# Tuning a minibinder against an AbiEi family antitoxin

The target is an AbiEi family antitoxin from a type IV toxin-antitoxin system of an unclassified Microbacterium; the sequence may cover just one domain. Its binding site mixes hydrophobic side chains with charged and polar groups, spread over helices, loops and a strand.

Target sequence: MASSVLHFAGDRLSEPELCAARIDGHVVALGEGYLAADAIESPALRAASLRPLLGADTAATHESAAWIHGAIESPPARHSVQRITTTRKRYRPADPRCRYRTMLLPDADLVRIAGAAVSSPTRTLIDLAREGCDPSIVRDILTLFPQALPEALARLEASVVPGKRAALRLLRA

Starting minibinder, 67 residues in three helices and their loops: QSFLEYLAGMSKKERKKEALEVLNYDAEYLERALRVPKAKNSPEERQRKKEALEETKKLIKELENEQ

Predicted complex (target, then binder):
Amino acid sequence: MASSVLHFAGDRLSEPELCAARIDGHVVALGEGYLAADAIESPALRAASLRPLLGADTAATHESAAWIHGAIESPPARHSVQRITTTRKRYRPADPRCRYRTMLLPDADLVRIAGAAVSSPTRTLIDLAREGCDPSIVRDILTLFPQALPEALARLEASVVPGKRAALRLLRA
Amino acid sequence: QSFLEYLAGMSKKERKKEALEVLNYDAEYLERALRVPKAKNSPEERQRKKEALEETKKLIKELENEQ
């Protein structure tokens, strides 16, 4: 059983470390054979690919979060990054590879995947709907995360935020 | 920073917990993706996801049985 995980010369890696090596792309085979049927871009692999763009206090949001969760097949041209904050705070570093947003984003709206902070499916749906996203993105998120709809509607109805009316219209269609 | 580097600052117990969380998240995703109507997935995509799910479950089981 334990030998079914990947082996390195001088094997010093625990099971968690072998999992991490898989996520980092260092191993594709298990033991003497392949794990190779795992060509699927999972949320963990997608989140790991963004780690160079994320700091300790930032999260992937909007289209980037939807992509990580599996609702969008292709990554956006520019990844969306946001500070994790309950107060308004200016974010000074600008990486031209990223689109930065300044909305409030508390820890409660995050999931952590492979050590990267990502907006939850419900928060991602809210954020995208507030920006007037393509209805097909709403449908694709809800195919994977149907519970996000009643949660998003309840939160939007209870809130006072820019884009609320457009978001409600989009989500109720 | 790689996921392996991220884990390096953690205890063995913490690393195991983090790895299990990652694997469970991927497994949940694969289960959701396999419930999508068959008209939206090629048979090849569905087979790859089924195999990935089984491998993920195997790793979860091995980690849970570690120590």

All structures and effects here come from computation, not from measurement. Each mutant is made from and compared with the parent sequence, meaning the best design so far. Mutations are always in the binder.

## V22S/Y25W/L59Q

Q: Binder Val22 rests on target Ile23 and Ala114, and Leu59 on target Val5. Tyr25 lies against target Pro43 and Ile113 and hydrogen-bonds to His69. What does V22S/Y25W/L59Q do?

A: It is predicted to destabilize the complex strongly. The binder shifts and Trp25 reaches the target's Val111–Ile113 strand, but Ser22 and Gln59 make only glancing contacts. Lost hydrophobic packing probably contributes.

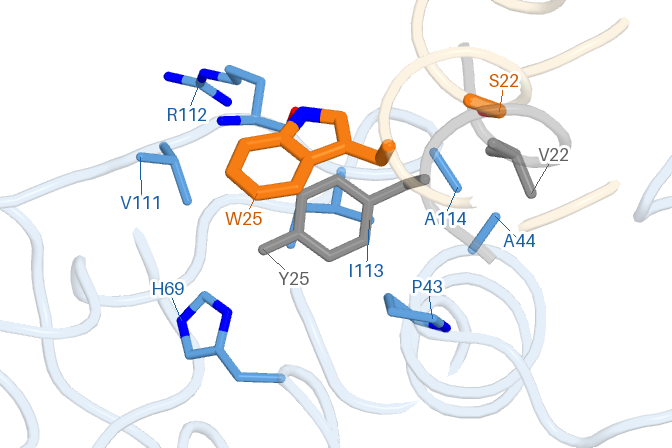
Y25W and V22S (old side chains gray, new orange) near target His69, Val111, Ile113 and Ala114 (blue). Only one of the repeated predictions is pictured each time, with dashes for its possible hydrogen bonds; some don't hold up in repeat predictions, and the text doesn't count them.

## F3Y/R15E/Y25Q

Q: Binder Phe3 contacts target Ala20, Ile23 and Ala114, Arg15 grazes target Pro16 and Glu17, and Tyr25 bonds to target His69. How does F3Y/R15E/Y25Q fare?

A: The predicted effect is strongly negative, with no reliable binding arrangement. Losing the ring at 25 or bringing an acid near target Glu17 could be responsible.

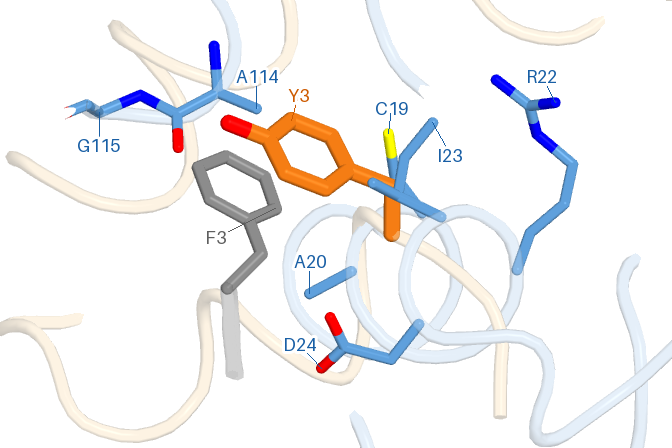
F3Y overlaid on the parent pose, near target Ala20, Ile23 and Ala114.

## S2T/Y25W

Q: Binder Ser2 brushes target Asp24 and Arg51, while Tyr25 meets target Pro43, His69 and Ile113. What follows from S2T/Y25W?

A: This pair is predicted to destabilize the complex. Thr2 settles against target Asp24, and Trp25 covers target Val111 and Ile113 and hydrogen-bonds to the Arg112 backbone. The His69 bond disappears and binder Leu4, Leu23 and Asp26 lose packing, which may outweigh those gains.

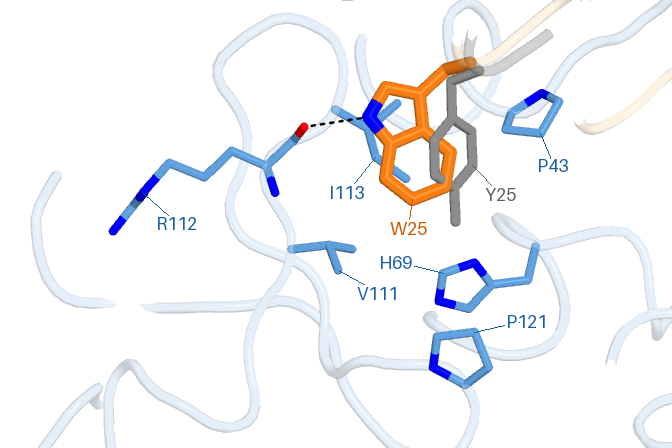
Y25W beside target His69, Val111, Arg112 and Ile113.

## D26E/L63Y

Q: Binder Asp26 forms a salt bridge with target Arg22 and hydrogen-bonds to Ser42 and the Ala44 backbone. Leu63 lies on target Glu15 and Pro16. What about D26E/L63Y?

A: Strong destabilization is predicted, and the binder cannot be placed with confidence. Glutamate keeps the charge but may be too long for aspartate's hydrogen bonds, though Tyr63 could also be at fault.

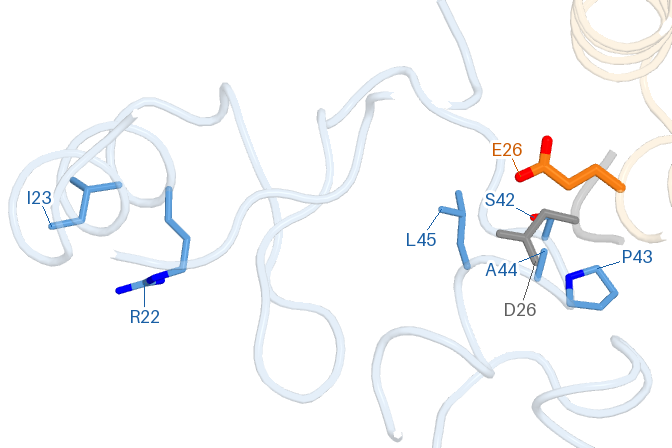
D26E near target Arg22, Ser42 and Ala44.

## Y6W/R48G

Q: Binder Tyr6, in the first helix, leans on target Arg51 and Gly115; Arg48, in the third, on target Ile40. What is the effect of Y6W/R48G?

A: The prediction is strongly negative and leaves the pose uncertain. Glycine removes a contacting side chain and may loosen its helix, while tryptophan may crowd the site.

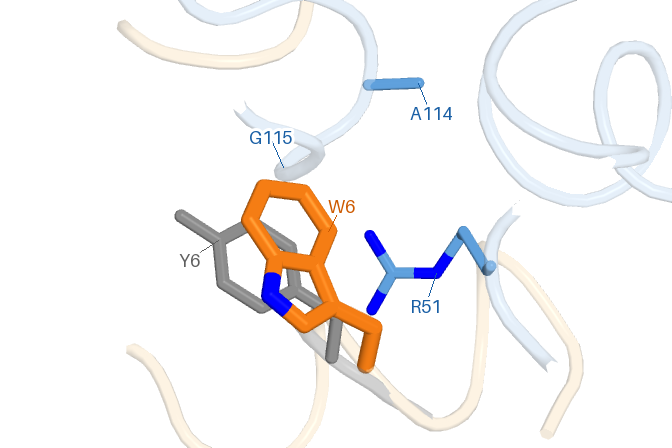
Y6W overlaid on the parent pose, with target Arg51, Ala114 and Gly115.

## S2T/F3Y/Y25W

Q: Binder Ser2 skims target Asp24 and Arg51, Phe3 sits on target Ala20, Ile23 and Ala114, and Tyr25 bonds to target His69. What happens with S2T/F3Y/Y25W?

A: The combination is predicted to stabilize the complex and becomes the parent sequence. In a shifted pose, Tyr3 lies among target Phe8, Ala48, Arg51 and Ala114, while Trp25 takes the strand. Since S2T/Y25W alone is unfavorable, F3Y makes the difference in this background, perhaps because tyrosine suits that partly polar patch.

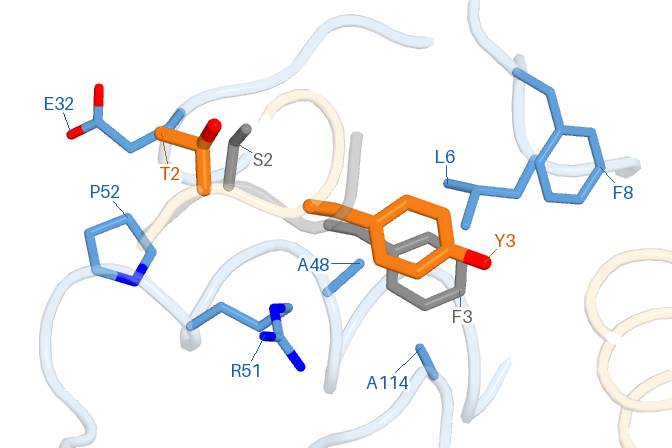
F3Y and S2T among target Phe8, Ala48, Arg51 and Pro52.

## L30W/A33I

Q: In the binder's second helix, Leu30 contacts target Ile40, and Ala33 scarcely reaches target Leu144. What does enlarging both through L30W/A33I do?

A: The predicted effect is positive, and both mutations are carried forward. Trp30 spans target Ile40 and Ser42, and Ile33 presses against target Leu144, plausibly burying more hydrophobic surface. The pose shifts again, bringing Thr2 to target Phe8 and Asp11 and costing Trp25 its hydrogen bond.

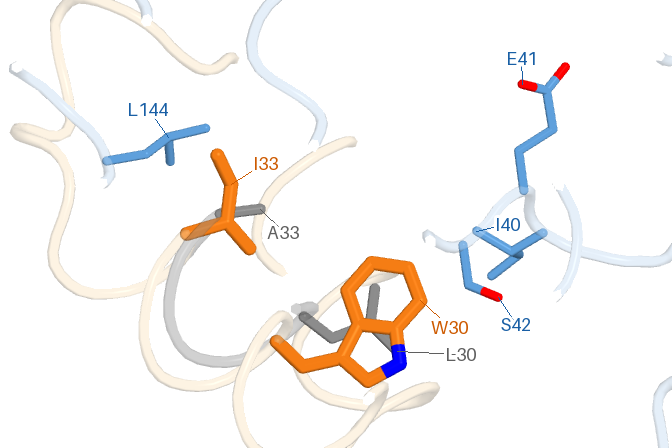
L30W and A33I with target Ile40, Ser42 and Leu144.

## V22E/L23V/I33N

Q: Binder Val22 now rests on target Ala44 and Ala114, Leu23 on target Met1, and Ile33 on target Leu144. How does V22E/L23V/I33N compare?

A: It is predicted to destabilize the complex greatly, and no dependable pose emerges. Burying a charge between alanines is likely costly, and asparagine is probably a poor partner for leucine.

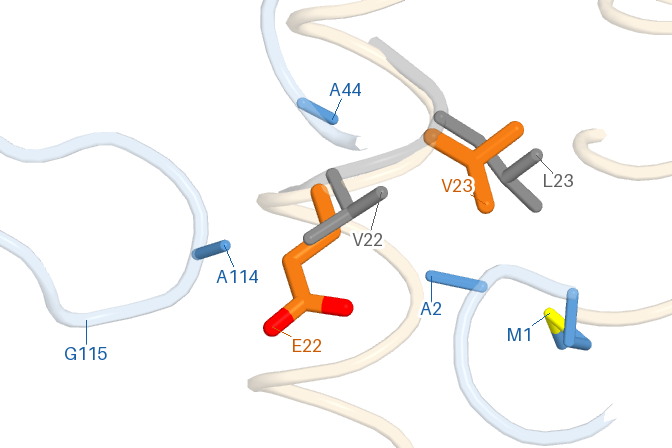
V22E and L23V overlaid on the parent pose, near target Met1, Ala44 and Ala114.

## E18L/Y29L

Q: Binder Glu18 grazes target Ala114 and Gly115, and Tyr29 lies against target Pro43 and Gly70. What comes of E18L/Y29L?

A: A large negative effect is predicted. The binder docks differently, with neither leucine in lasting contact. A flat ring may fit the proline and glycine surface better than a branched chain, although E18L could contribute.

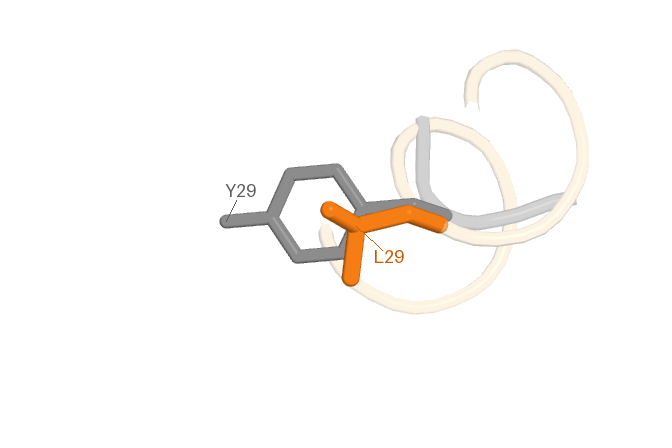
Y29L with the parent binder overlaid on the mutant pose and no target residue close enough to draw.

## Y3W/A52E

Q: Binder Tyr3 nestles among target Ala2, Ser3, Ala48, Arg51 and Ala114, while Ala52 just reaches target Ile40. What does Y3W/A52E do?

A: The mutant is predicted to destabilize the complex severely, leaving its placement unresolved. Tryptophan may be too bulky for the pocket, or glutamate unwelcome beside isoleucine.

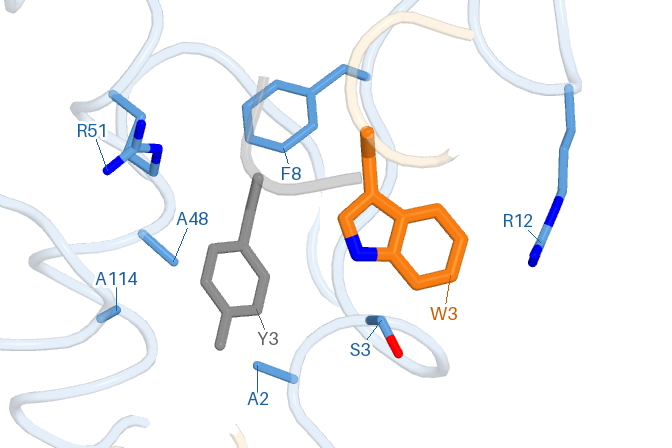
Y3W overlaid on the parent pose, among target Phe8, Ala48, Arg51 and Ala114.

## W25L/R48I

Q: Binder Trp25 covers target Pro43, Val111 and Ile113, and Arg48 brushes target Ile40. How does W25L/R48I fare?

A: Its predicted effect is strongly negative. In a different pose, Leu25 contacts target Ala114 and Ile48 skims target Leu144. Leucine may be too small to replace the broad indole ring.

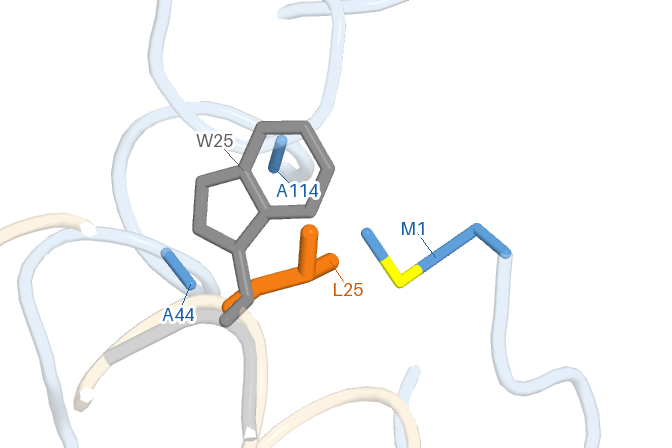
W25L with the parent binder overlaid on the mutant pose, near target Met1, Ala44 and Ala114.

## L4N/I33V

Q: Binder Leu4 sits against target Asp11, and Ile33 against target Leu144. What follows from L4N/I33V?

A: These mutations are predicted to stabilize the complex and join the parent sequence. Asn4 contacts target Ser3 and Phe8 and hydrogen-bonds to Asp11 and the Leu6 backbone. Val33 hardly reaches target Leu144, so the likelier source of the gain is the amide, which can satisfy polar groups that leucine cannot.

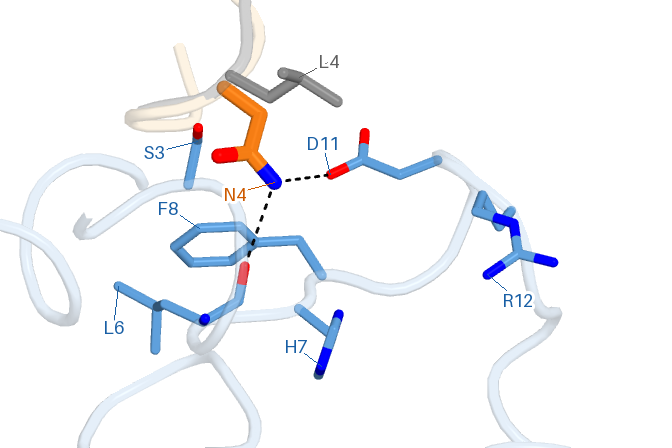
L4N beside target Ser3, Leu6, Phe8 and Asp11.

## T2S/Y3F/W25Y

Q: Binder Thr2 touches target Phe8, Tyr3 fills the neighboring pocket, and Trp25 covers target Val111 and Ile113. What if T2S/Y3F/W25Y restores the starting residues?

A: The predicted effect is negative. Ser2 and Phe3 keep the same partners, and Tyr25 trades target Val111 for Pro43 and a hydrogen bond to His69. The contacts do not readily explain the decline.

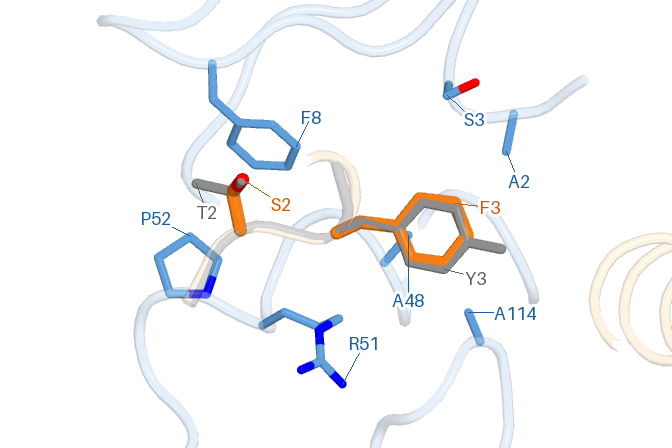
Y3F and T2S near target Phe8, Ala48, Arg51 and Ala114.

## Y3L/Y6K

Q: Binder Tyr3 contacts target Ala2, Phe8, Ala48, Arg51 and Ala114, and Tyr6 flanks target Arg51 and Gly115. What about Y3L/Y6K?

A: Replacing both rings is predicted to destabilize the complex sharply, with no trustworthy pose. Aromatic packing is presumably lost, and lysine may repel target Arg51.

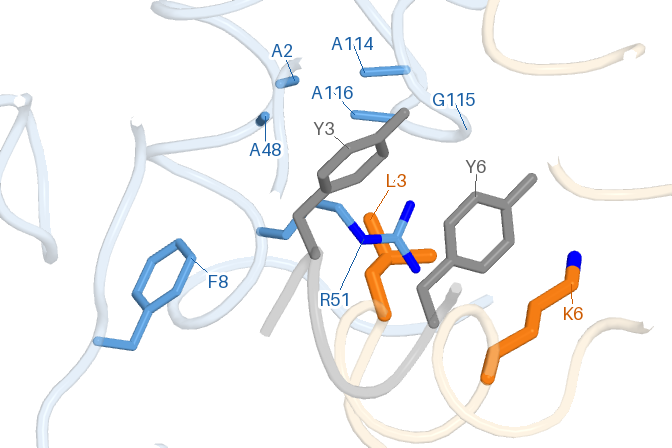
Y3L and Y6K overlaid on the parent pose, with target Phe8, Arg51 and Gly115.

## N4A/Y29W/K40Y

Q: Binder Asn4 bonds to target Leu6 and Asp11, Tyr29 rests on target Pro43 and Gly70, and Lys40 grazes target Thr143. What does N4A/Y29W/K40Y do?

A: The predicted effect is large and negative. Trp29 keeps its packing and adds a hydrogen bond to the target's His69 backbone, but Ala4 only brushes target Asp11 and Tyr40 finds no stable partner. Losing the asparagine's hydrogen bonds is a plausible cause.

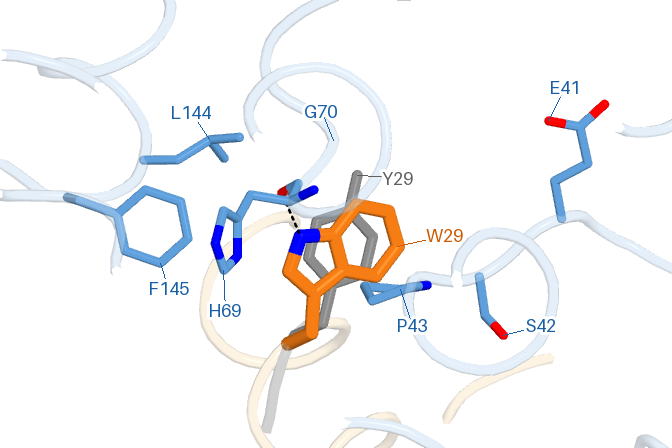
Y29W beside target Pro43, His69 and Gly70.

## V22L/D26Y

Q: Binder Val22 fits against target Ala44 and Ala114, and Asp26 bonds to target Ser42 and the Ala44 backbone. How does V22L/D26Y compare?

A: It is predicted to destabilize the complex strongly, and the binding geometry is uncertain. As with glutamate earlier, a longer residue at 26 probably cannot reproduce aspartate's bonds; leucine may add crowding.

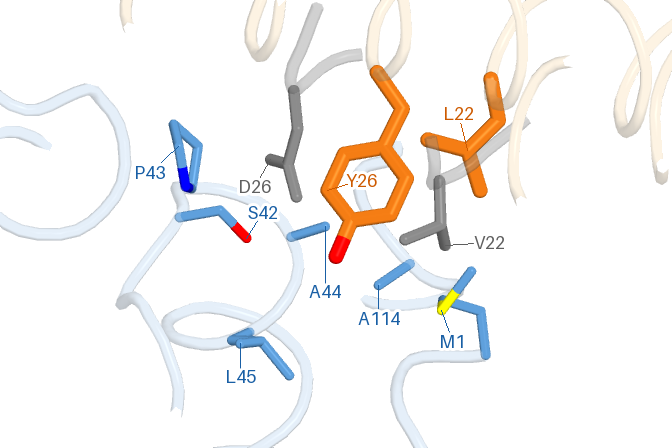
D26Y and V22L near target Ser42, Ala44 and Ala114.

## Y3L/V22W

Q: Binder Tyr3 occupies the pocket by target Phe8 and Arg51, and Val22 meets target Ala44 and Ala114. What happens when Y3L/V22W shrinks one and enlarges the other?

A: The prediction is strongly negative. Trp22 keeps valine's partners and adds target Ala2, but Leu3 contacts only target Ser3, and Asn4 loses its bond to target Leu6. An underfilled pocket or extra bulk at 22 may unseat the first helix.

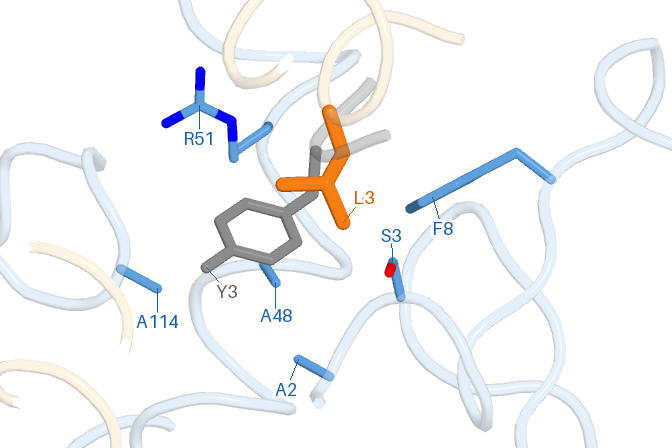
Y3L among target Ser3, Phe8, Ala48 and Arg51.

## Q1F/W30H/R32V

Q: Binder Gln1 hydrogen-bonds to target Arg51, and Trp30 covers target Ile40. Arg32 lies along target Leu144 and Phe145, bonding to the Leu144 backbone. What comes of Q1F/W30H/R32V?

A: Major destabilization is predicted. Phe1 and His30 make only faint contacts, while Val32 retains just the packing on target Leu144. Lost hydrogen bonds and reduced coverage probably both matter.

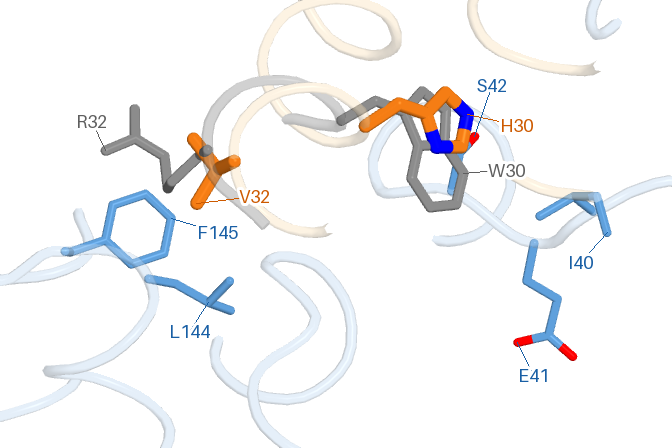
R32V and W30H with target Ile40, Leu144 and Phe145.

## The resulting design and what the target wants

The best design is the L4N/I33V mutant, which carries S2T/F3Y/L4N/Y25W/L30W/A33V relative to the start. Together these mutations are predicted to stabilize the complex greatly, and the modelled interface is confident.

Final sequence: QTYNEYLAGMSKKERKKEALEVLNWDAEYWERVLRVPKAKNSPEERQRKKEALEETKKLIKELENEQ

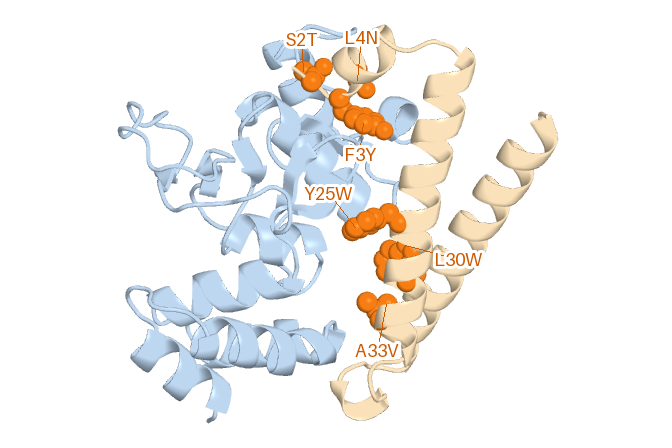
The final complex, with the target pale blue, the binder pale orange and side chains that differ from the start as orange spheres.

The predictions favor an interface carried by the binder's first two helices, though mutations come in groups, so most single-position preferences are inferred. In the first helix, they favor Tyr3 in the pocket lined by target Phe8, Ala48, Arg51 and Ala114, Asn4 bonding to target Leu6 and Asp11, and Tyr6 beside target Arg51.

In the second helix, they favor a small hydrophobic Val22 against target Ala44 and Ala114, and a short Asp26 bonding to target Ser42 and Ala44. Aromatic rings surround this pair: Trp25 on target Val111 and Ile113, Tyr29 on target Pro43 and Gly70, and Trp30 on target Ile40. The long Arg32 reaches target Leu144 and Phe145.

The predictions disfavor mutants with leucine in place of the rings at binder positions 3, 25 or 29, polar or bulky residues at 22, longer side chains at 26, or no hydrogen-bonding side chain in place of Asn4 or Arg32. They also reward judging mutations in context, since S2T/Y25W is unfavorable by itself but part of a gain alongside F3Y.